Researcher: The target is tetrahydrodipicolinate N-succinyltransferase from Streptomycetaceae.

Target sequence: MAEPVVIEDDAFIGARSMIYSGARVGEGALLGAGSLLTDTIPVIDAATGQELSRGMIPPWTVAVPAHRSRDFTGGTFGLPCMLVIKHLKKGERHDKAKLNDAVRAQPPARPTL

Starting minibinder: SRYEITAVLLDADDRVSVTIRLRDGREIQIVVEPNGRVRIFFSSGGRISRSIRELIAAARAAAERARRRR

Predicted starting complex, target first:
Amino acid sequence: MAEPVVIEDDAFIGARSMIYSGARVGEGALLGAGSLLTDTIPVIDAATGQELSRGMIPPWTVAVPAHRSRDFTGGTFGLPCMLVIKHLKKGERHDKAKLNDAVRAQPPARPTL
Amino acid sequence: SRYEITAVLLDADDRVSVTIRLRDGREIQIVVEPNGRVRIFFSSGGRISRSIRELIAAARAAAERARRRR
Repeated sequence: MAEPVVIEDDAFIGARSMIYSGARVGEGALLGAGSLLTDTIPVIDAATGQELSRGMIPPWTVAVPAHRSRDFTGGTFGLPCMLVIKHLKKGERHDKAKLNDAVRAQPPARPTL
Repeated sequence: SRYEITAVLLDADDRVSVTIRLRDGREIQIVVEPNGRVRIFFSSGGRISRSIRELIAAARAAAERARRRR
């Protein structure tokens, strides 16, 4: 039986995003442009580095596409993930401007990386 | 109507691509795999109503009709 795609109320899906069977976008979540969400994509909390889920974006969060380094016998490579960068208040209205503000407000990895 | 199916394309791998235009002019493409899984492509950004289940169901029905006609 094919797994459903679930996109809950008030979710904002950024342009050029792709969402596959088995994925779930929580109520009021805001996904950045170019998101890829499948049931195998890790969803990671930016503040702690903890994997929250695979394929499930928590409600009332801002998530953006990102990559996580993984080691293989042939080298270290970046693999796609979704990164939760901000928690919204339940019921907080959102739009493209709020997403842009959230991305800009994150501390840059540079120069400290 | 709340949406309109504007294209249905069956390919050689039995995938069916269903293009849907929403009332606000946005387009969504839903690709229905032979095994029933779907991939949903959003061309422009926007808030999604609770109608996504209805759109998926419409795409599945269109895919079934296309496969019967080949």

Modeller: All structures and outcomes here are computed, so they describe predicted interface quality and rest on no experiment.

Researcher: What does R37T+G46K do to the starting binder?

Modeller: It is predicted to be severely damaging. Binder R37, on strand 4, hydrogen-bonds to the backbone of target S21 and forms a salt bridge with target D39, while the binder's loop residue G46 bonds backbone to backbone with target I13. The variant cannot be placed reliably, and either change could be responsible. The starting design remains the current lead.

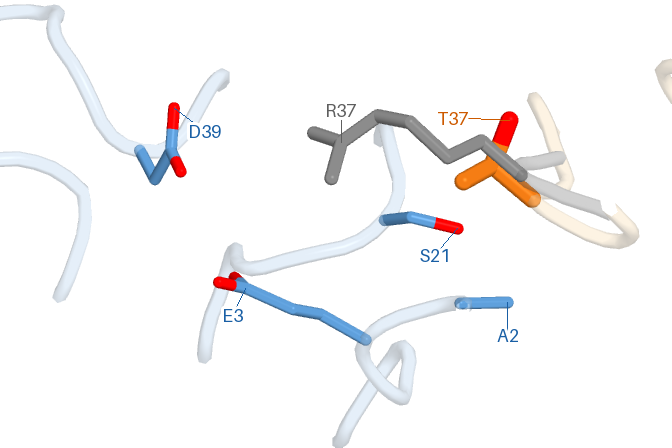
R37T with target A2, E3, S21 and D39, showing the old side chain in gray, the new one in orange and target residues in blue. Here and below, any dashes link polar atoms that lie close in one sampled model; the discussion ignores those that don't recur across predictions.

Researcher: How does V38I+I52T fare?

Modeller: The modelled interface deteriorates. Binder I38 keeps the backbone bonds to target S21 and adds contact with target V5. On the binder's helix, however, I52 rests against target I7, which the smaller, polar threonine only grazes. That weakened hydrophobic contact is the likelier cause, though the changes come together.

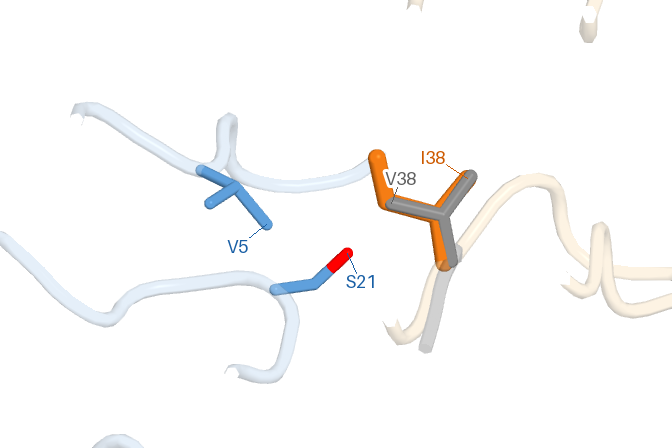
V38I with target V5 and S21.

Researcher: What about R47E?

Modeller: That is a large predicted loss. The binder's loop residue R47 lies against target D10 and near the like-charged target R93, and with glutamate no dependable binding arrangement emerges. Reversing the charge might suit R93, but it could also bring repulsion from the acidic D10.

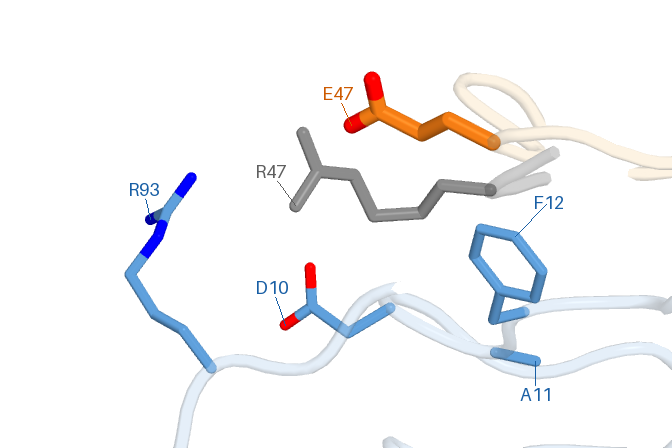
R47E, laid onto the earlier design's pose, with target D10, A11, F12 and R93.

Researcher: And V38L+G45F?

Modeller: The pair is predicted to be deleterious. Binder L38 reaches target V5 and keeps its bonds to target S21, while F45 leans on target F12, which glycine only brushes. Binder R37 and R47 also gain salt bridges, with target E3 and D10 respectively. These added contacts do not explain the loss, though the loop may need glycine's backbone freedom.

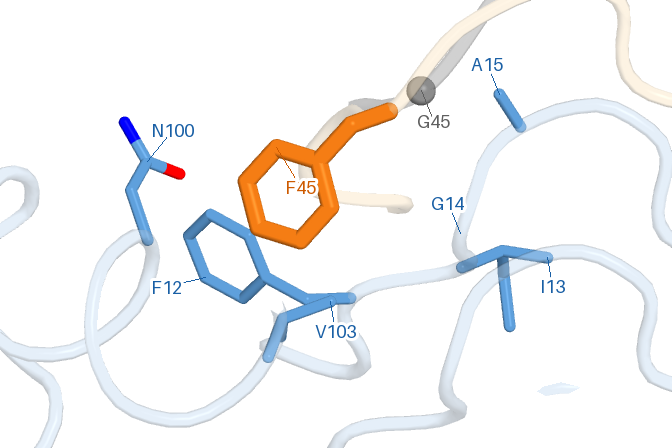
G45F with target F12, I13, G14, A15, N100 and V103.

Researcher: What happens with R39Q+F42Y?

Modeller: The modelled interface deteriorates sharply. In the current lead, R39 lies against target Y20, and F42 sits among target I7, I13 and I19 while its backbone bonds to target R16 and S17. The variant has no trustworthy placement. Tyrosine's hydroxyl may be unwelcome among those isoleucines, but its effect cannot be separated from that of R39Q.

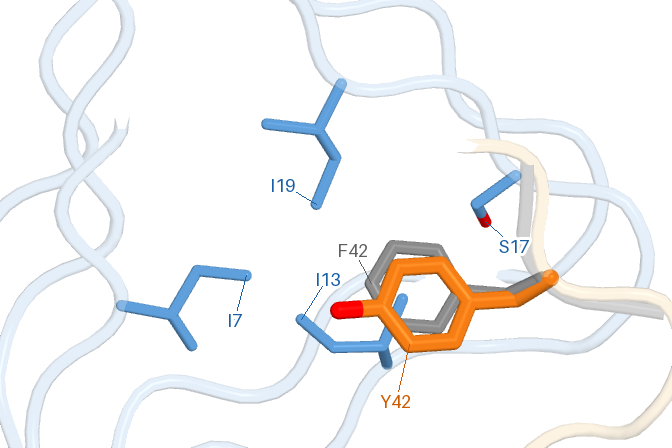
F42Y with target I7, I13, S17 and I19.

Researcher: What does R37H do?

Modeller: It is a predicted loss. Histidine touches target A2 and S21 but lacks arginine's hydrogen bond to the S21 backbone and its salt bridge with target D39. A shorter, mostly uncharged side chain seems a poor substitute here.

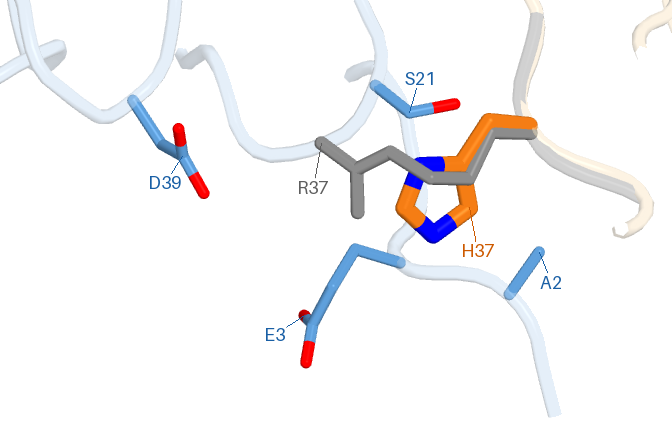
R37H with target A2, E3, S21 and D39.

Researcher: How about S51L?

Modeller: This change is predicted to be beneficial, and the variant becomes the current lead. Neither residue at this helix position holds a lasting contact with the target. Elsewhere, binder R47 gains contact with target F12, and binder F42 loses contact with target I7. Those shifts offer no clear explanation. Leucine favors helices more than serine does, so it may steady the binder's own fold.

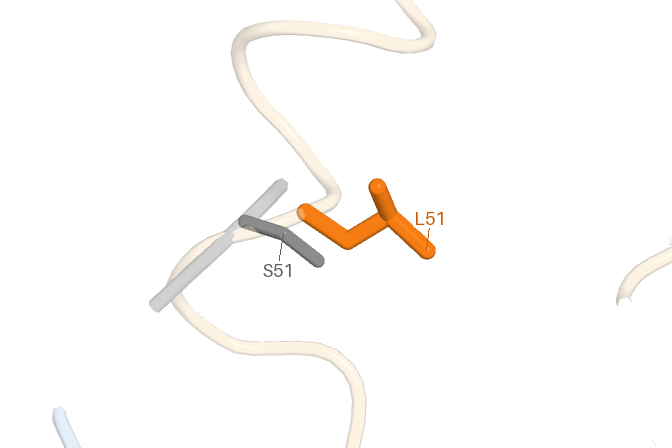
S51L, with no target residue close enough to be drawn.

Researcher: What does V38I do alone on that background?

Modeller: It is predicted to be neutral and is not carried forward. Isoleucine again adds contact with target V5 while preserving the backbone bonds to target S21. This points to I52T as the cause of the earlier loss, although the backgrounds differ at binder position 51.

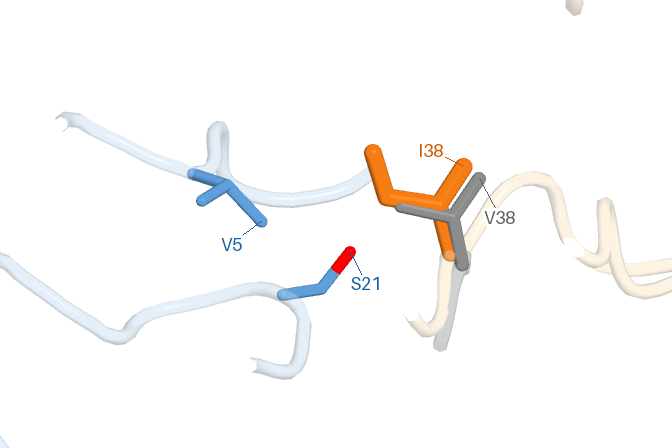
V38I with target V5 and S21.

Researcher: And S44E?

Modeller: The modelled interface is essentially unchanged, so the current lead keeps serine. Both residues only skim target I13 and A15 from the binder's loop, and the added charge finds no evident partner.

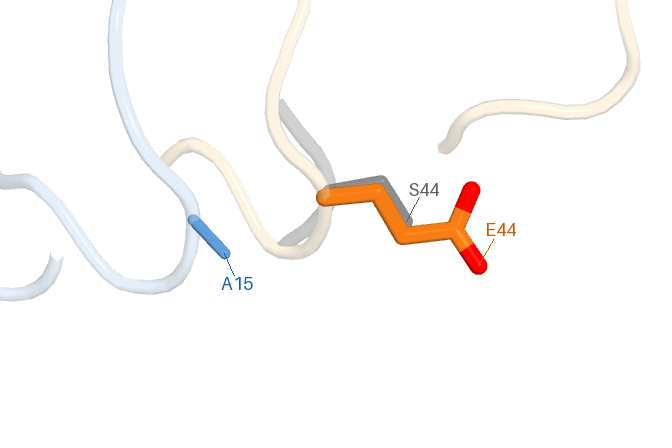
S44E with target A15.

Researcher: What comes of R39E+G46E?

Modeller: A large predicted loss. The current lead has R39 against target Y20 and G46 bonded to the backbone of target I13, whereas the variant finds no convincing fit. Both variants that replace G46 end this way, suggesting that the loop needs glycine's small size or flexibility, but neither isolates that change.

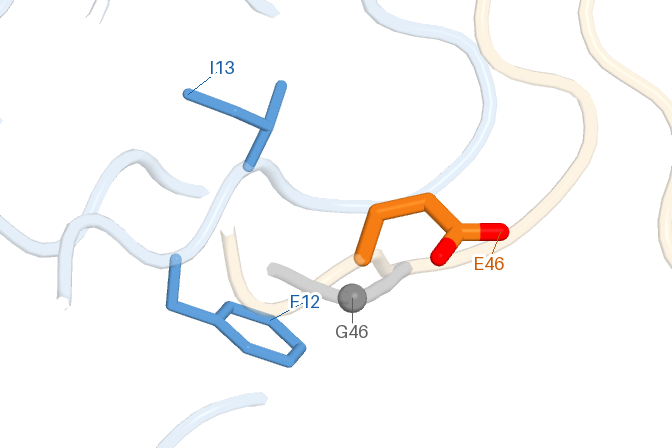
G46E with target F12 and I13.

Researcher: How does F41T+R47M compare?

Modeller: It is predicted to be damaging. Threonine on strand 4 still touches target M18, and methionine keeps arginine's contact with target F12 while adding target D10. Binder F42 also regains target I7, and binder R50 meets target D9. The contacts leave the loss unexplained, though a smaller hydrophobic surface at 41 or the missing charge at 47 could matter.

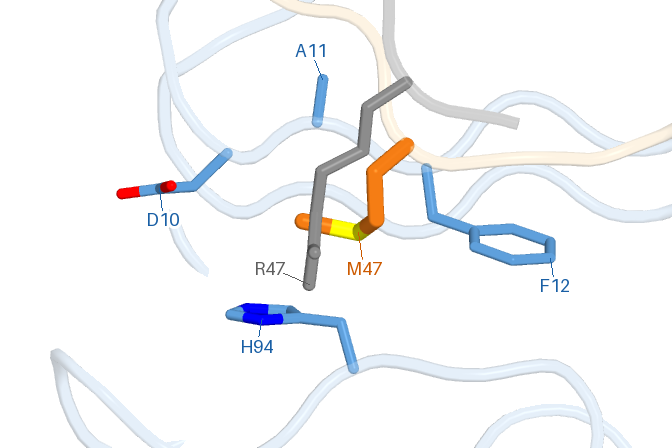
R47M with target D10, A11, F12 and H94.

Researcher: What about F42T+I56Y?

Modeller: That pair is predicted to be strongly deleterious. Binder F42 nestles against target I13 and I19, while I56, on the helix, hardly reaches target V5. The variant's position on the target is uncertain. Threonine may leave the hydrophobic patch poorly covered, and the bulky tyrosine may add trouble of its own.

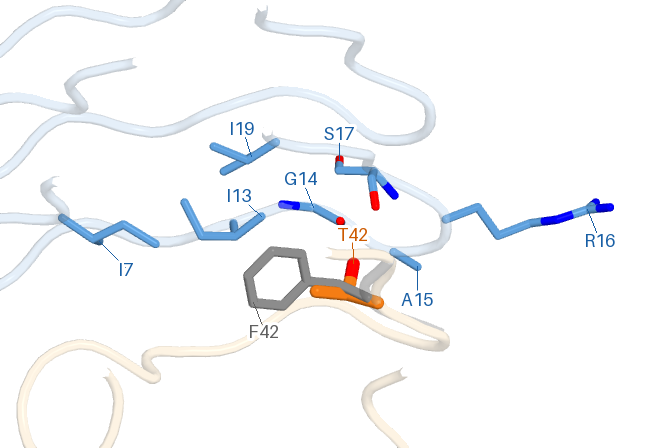
F42T, laid onto the earlier design's pose, with target I7, I13, G14, A15, R16, S17 and I19.

Researcher: And R39K+F42N?

Modeller: The modelled interface deteriorates greatly, leaving no reliable complex to inspect. Lysine preserves the charge of binder R39, the neighbor of target Y20, whereas asparagine puts a small polar group where F42 meets target I13 and I19. The latter is the more drastic change and the likelier cause, though it is not isolated.

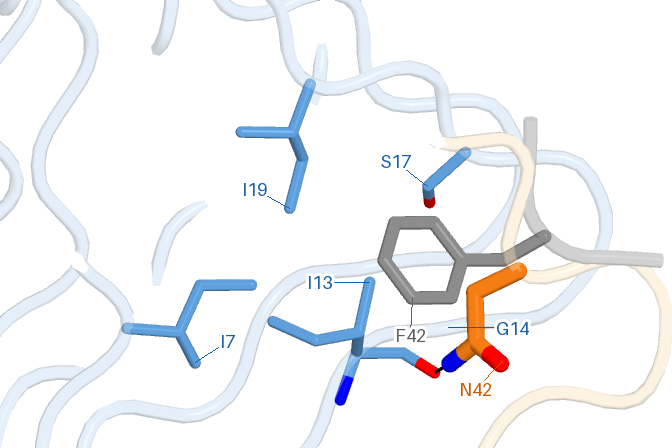
F42N with target I7, I13, G14, S17 and I19.

Researcher: What does R39L+S43E do?

Modeller: The modelled interface improves, and both changes join S51L in the current lead. Binder L39 touches target M18 as well as Y20, a surface that plausibly suits a hydrophobic side chain. In the loop, E43 keeps serine's backbone bond to target R16 and brings a negative charge near that arginine. Binder E33 and R37 also gain contact with target Y20, E33 with a hydrogen bond. Neither change can take the credit alone.

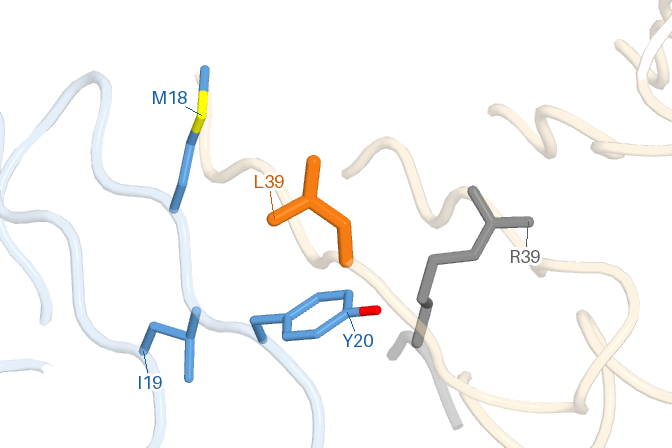
R39L with target M18, I19 and Y20.

Researcher: How does E33M fare?

Modeller: It is predicted to be deleterious. From strand 3, binder E33 lies against target Y20 and hydrogen-bonds to it, while methionine makes only glancing contact. The salt bridge between binder R47 and target D10 also disappears. A good hydrogen-bond acceptor appears to serve this position better than a hydrophobic chain.

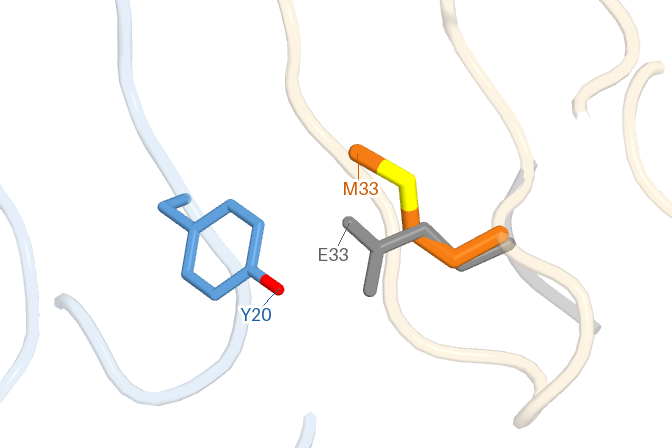
E33M with target Y20.

Researcher: What about L55M?

Modeller: It is predicted to be tolerated, with no real difference, so the current lead keeps leucine. Neither side chain consistently reaches the target from this helix position, and the two are similar in size and hydrophobic character.

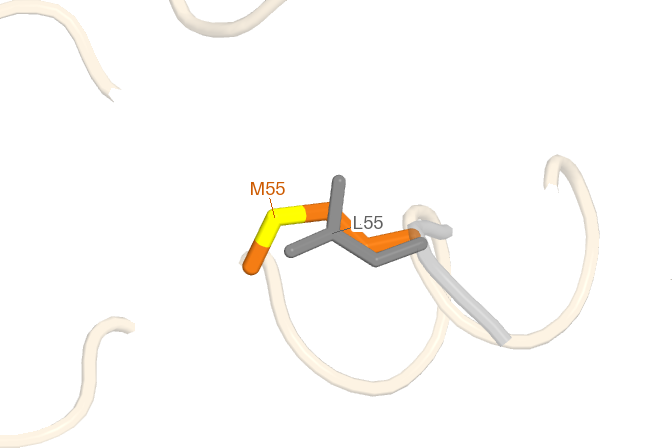
L55M, with no target residue close enough to be drawn.

Researcher: What happens with L9E+S44D?

Modeller: This is a predicted gain, and the variant becomes the current lead. Binder position 9, on strand 1, has no persistent target contact before or after, and D44 brushes target I13 and A15 as lightly as serine does. Binder R47 even loses its salt bridge with target D10. The contacts do not account for the gain, and either change could contribute.

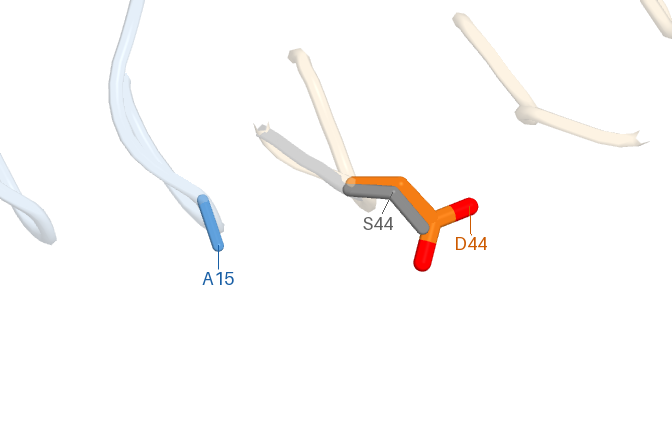
S44D with target A15.

Researcher: How about F42K+I56Y?

Modeller: It is predicted to be severely damaging. In the current lead, F42 contacts target I7, I13 and I19, and I56 just grazes target V5, but the variant has no credible placement. Burying lysine's charge among isoleucines is probably costly, although I56Y may share the blame.

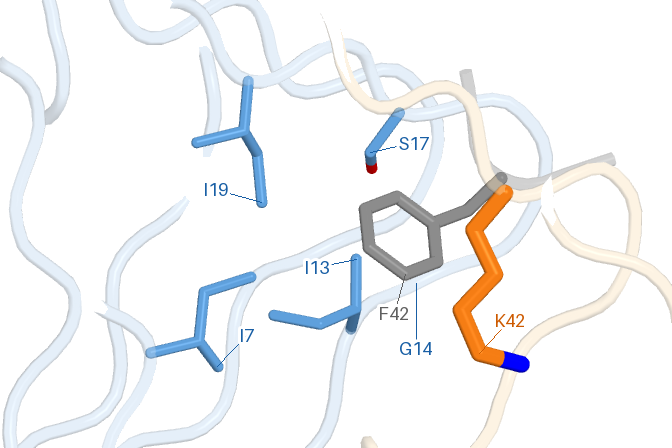
F42K with target I7, I13, G14, S17 and I19.

Researcher: Which design is best overall?

Modeller: The one carrying L9E+R39L+S43E+S44D+S51L. It is a large predicted gain over the start, and its interface is modelled with confidence.

Final sequence: SRYEITAVELDADDRVSVTIRLRDGREIQIVVEPNGRVLIFFEDGGRISRLIRELIAAARAAAERARRRR

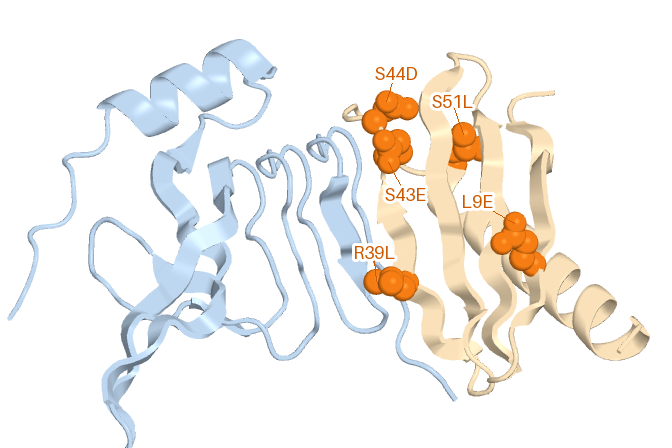
The whole final complex, with the target in pale blue, the binder in pale orange and side chains that differ from the start as orange spheres.

Researcher: What does this target want from a binder?

Modeller: The predictions favor a strand and adjoining loop that pair with the target's backbone. Binder V38, I40, F42 and E43 bond along the target stretch from R16 to S21, and binder G46 and I48 continue the pairing at target I13 and A11.

They also favor hydrophobic side chains along that seam. Binder F42 sits among target I7, I13 and I19, binder I48 and I52 cover target I7, binder I40 meets target V5, and binder F41 lies against target R16 and M18. Around target Y20, the best design offers leucine at 39, arginine at 37 and a hydrogen-bonding glutamate at 33. Complementary charges complete it, with binder E43 bridging to target R16 and binder R50 to target D9.

The predictions argue against histidine at binder position 37, methionine at 33 and glutamate at 47. Polar replacements for F42 or I52, a smaller residue in place of F41, and side chains at G45 or G46 also look unfavorable, though that evidence comes from paired changes. Extra contacts do not guarantee a predicted gain, and positions with little target contact deserve attention too, as S51L shows.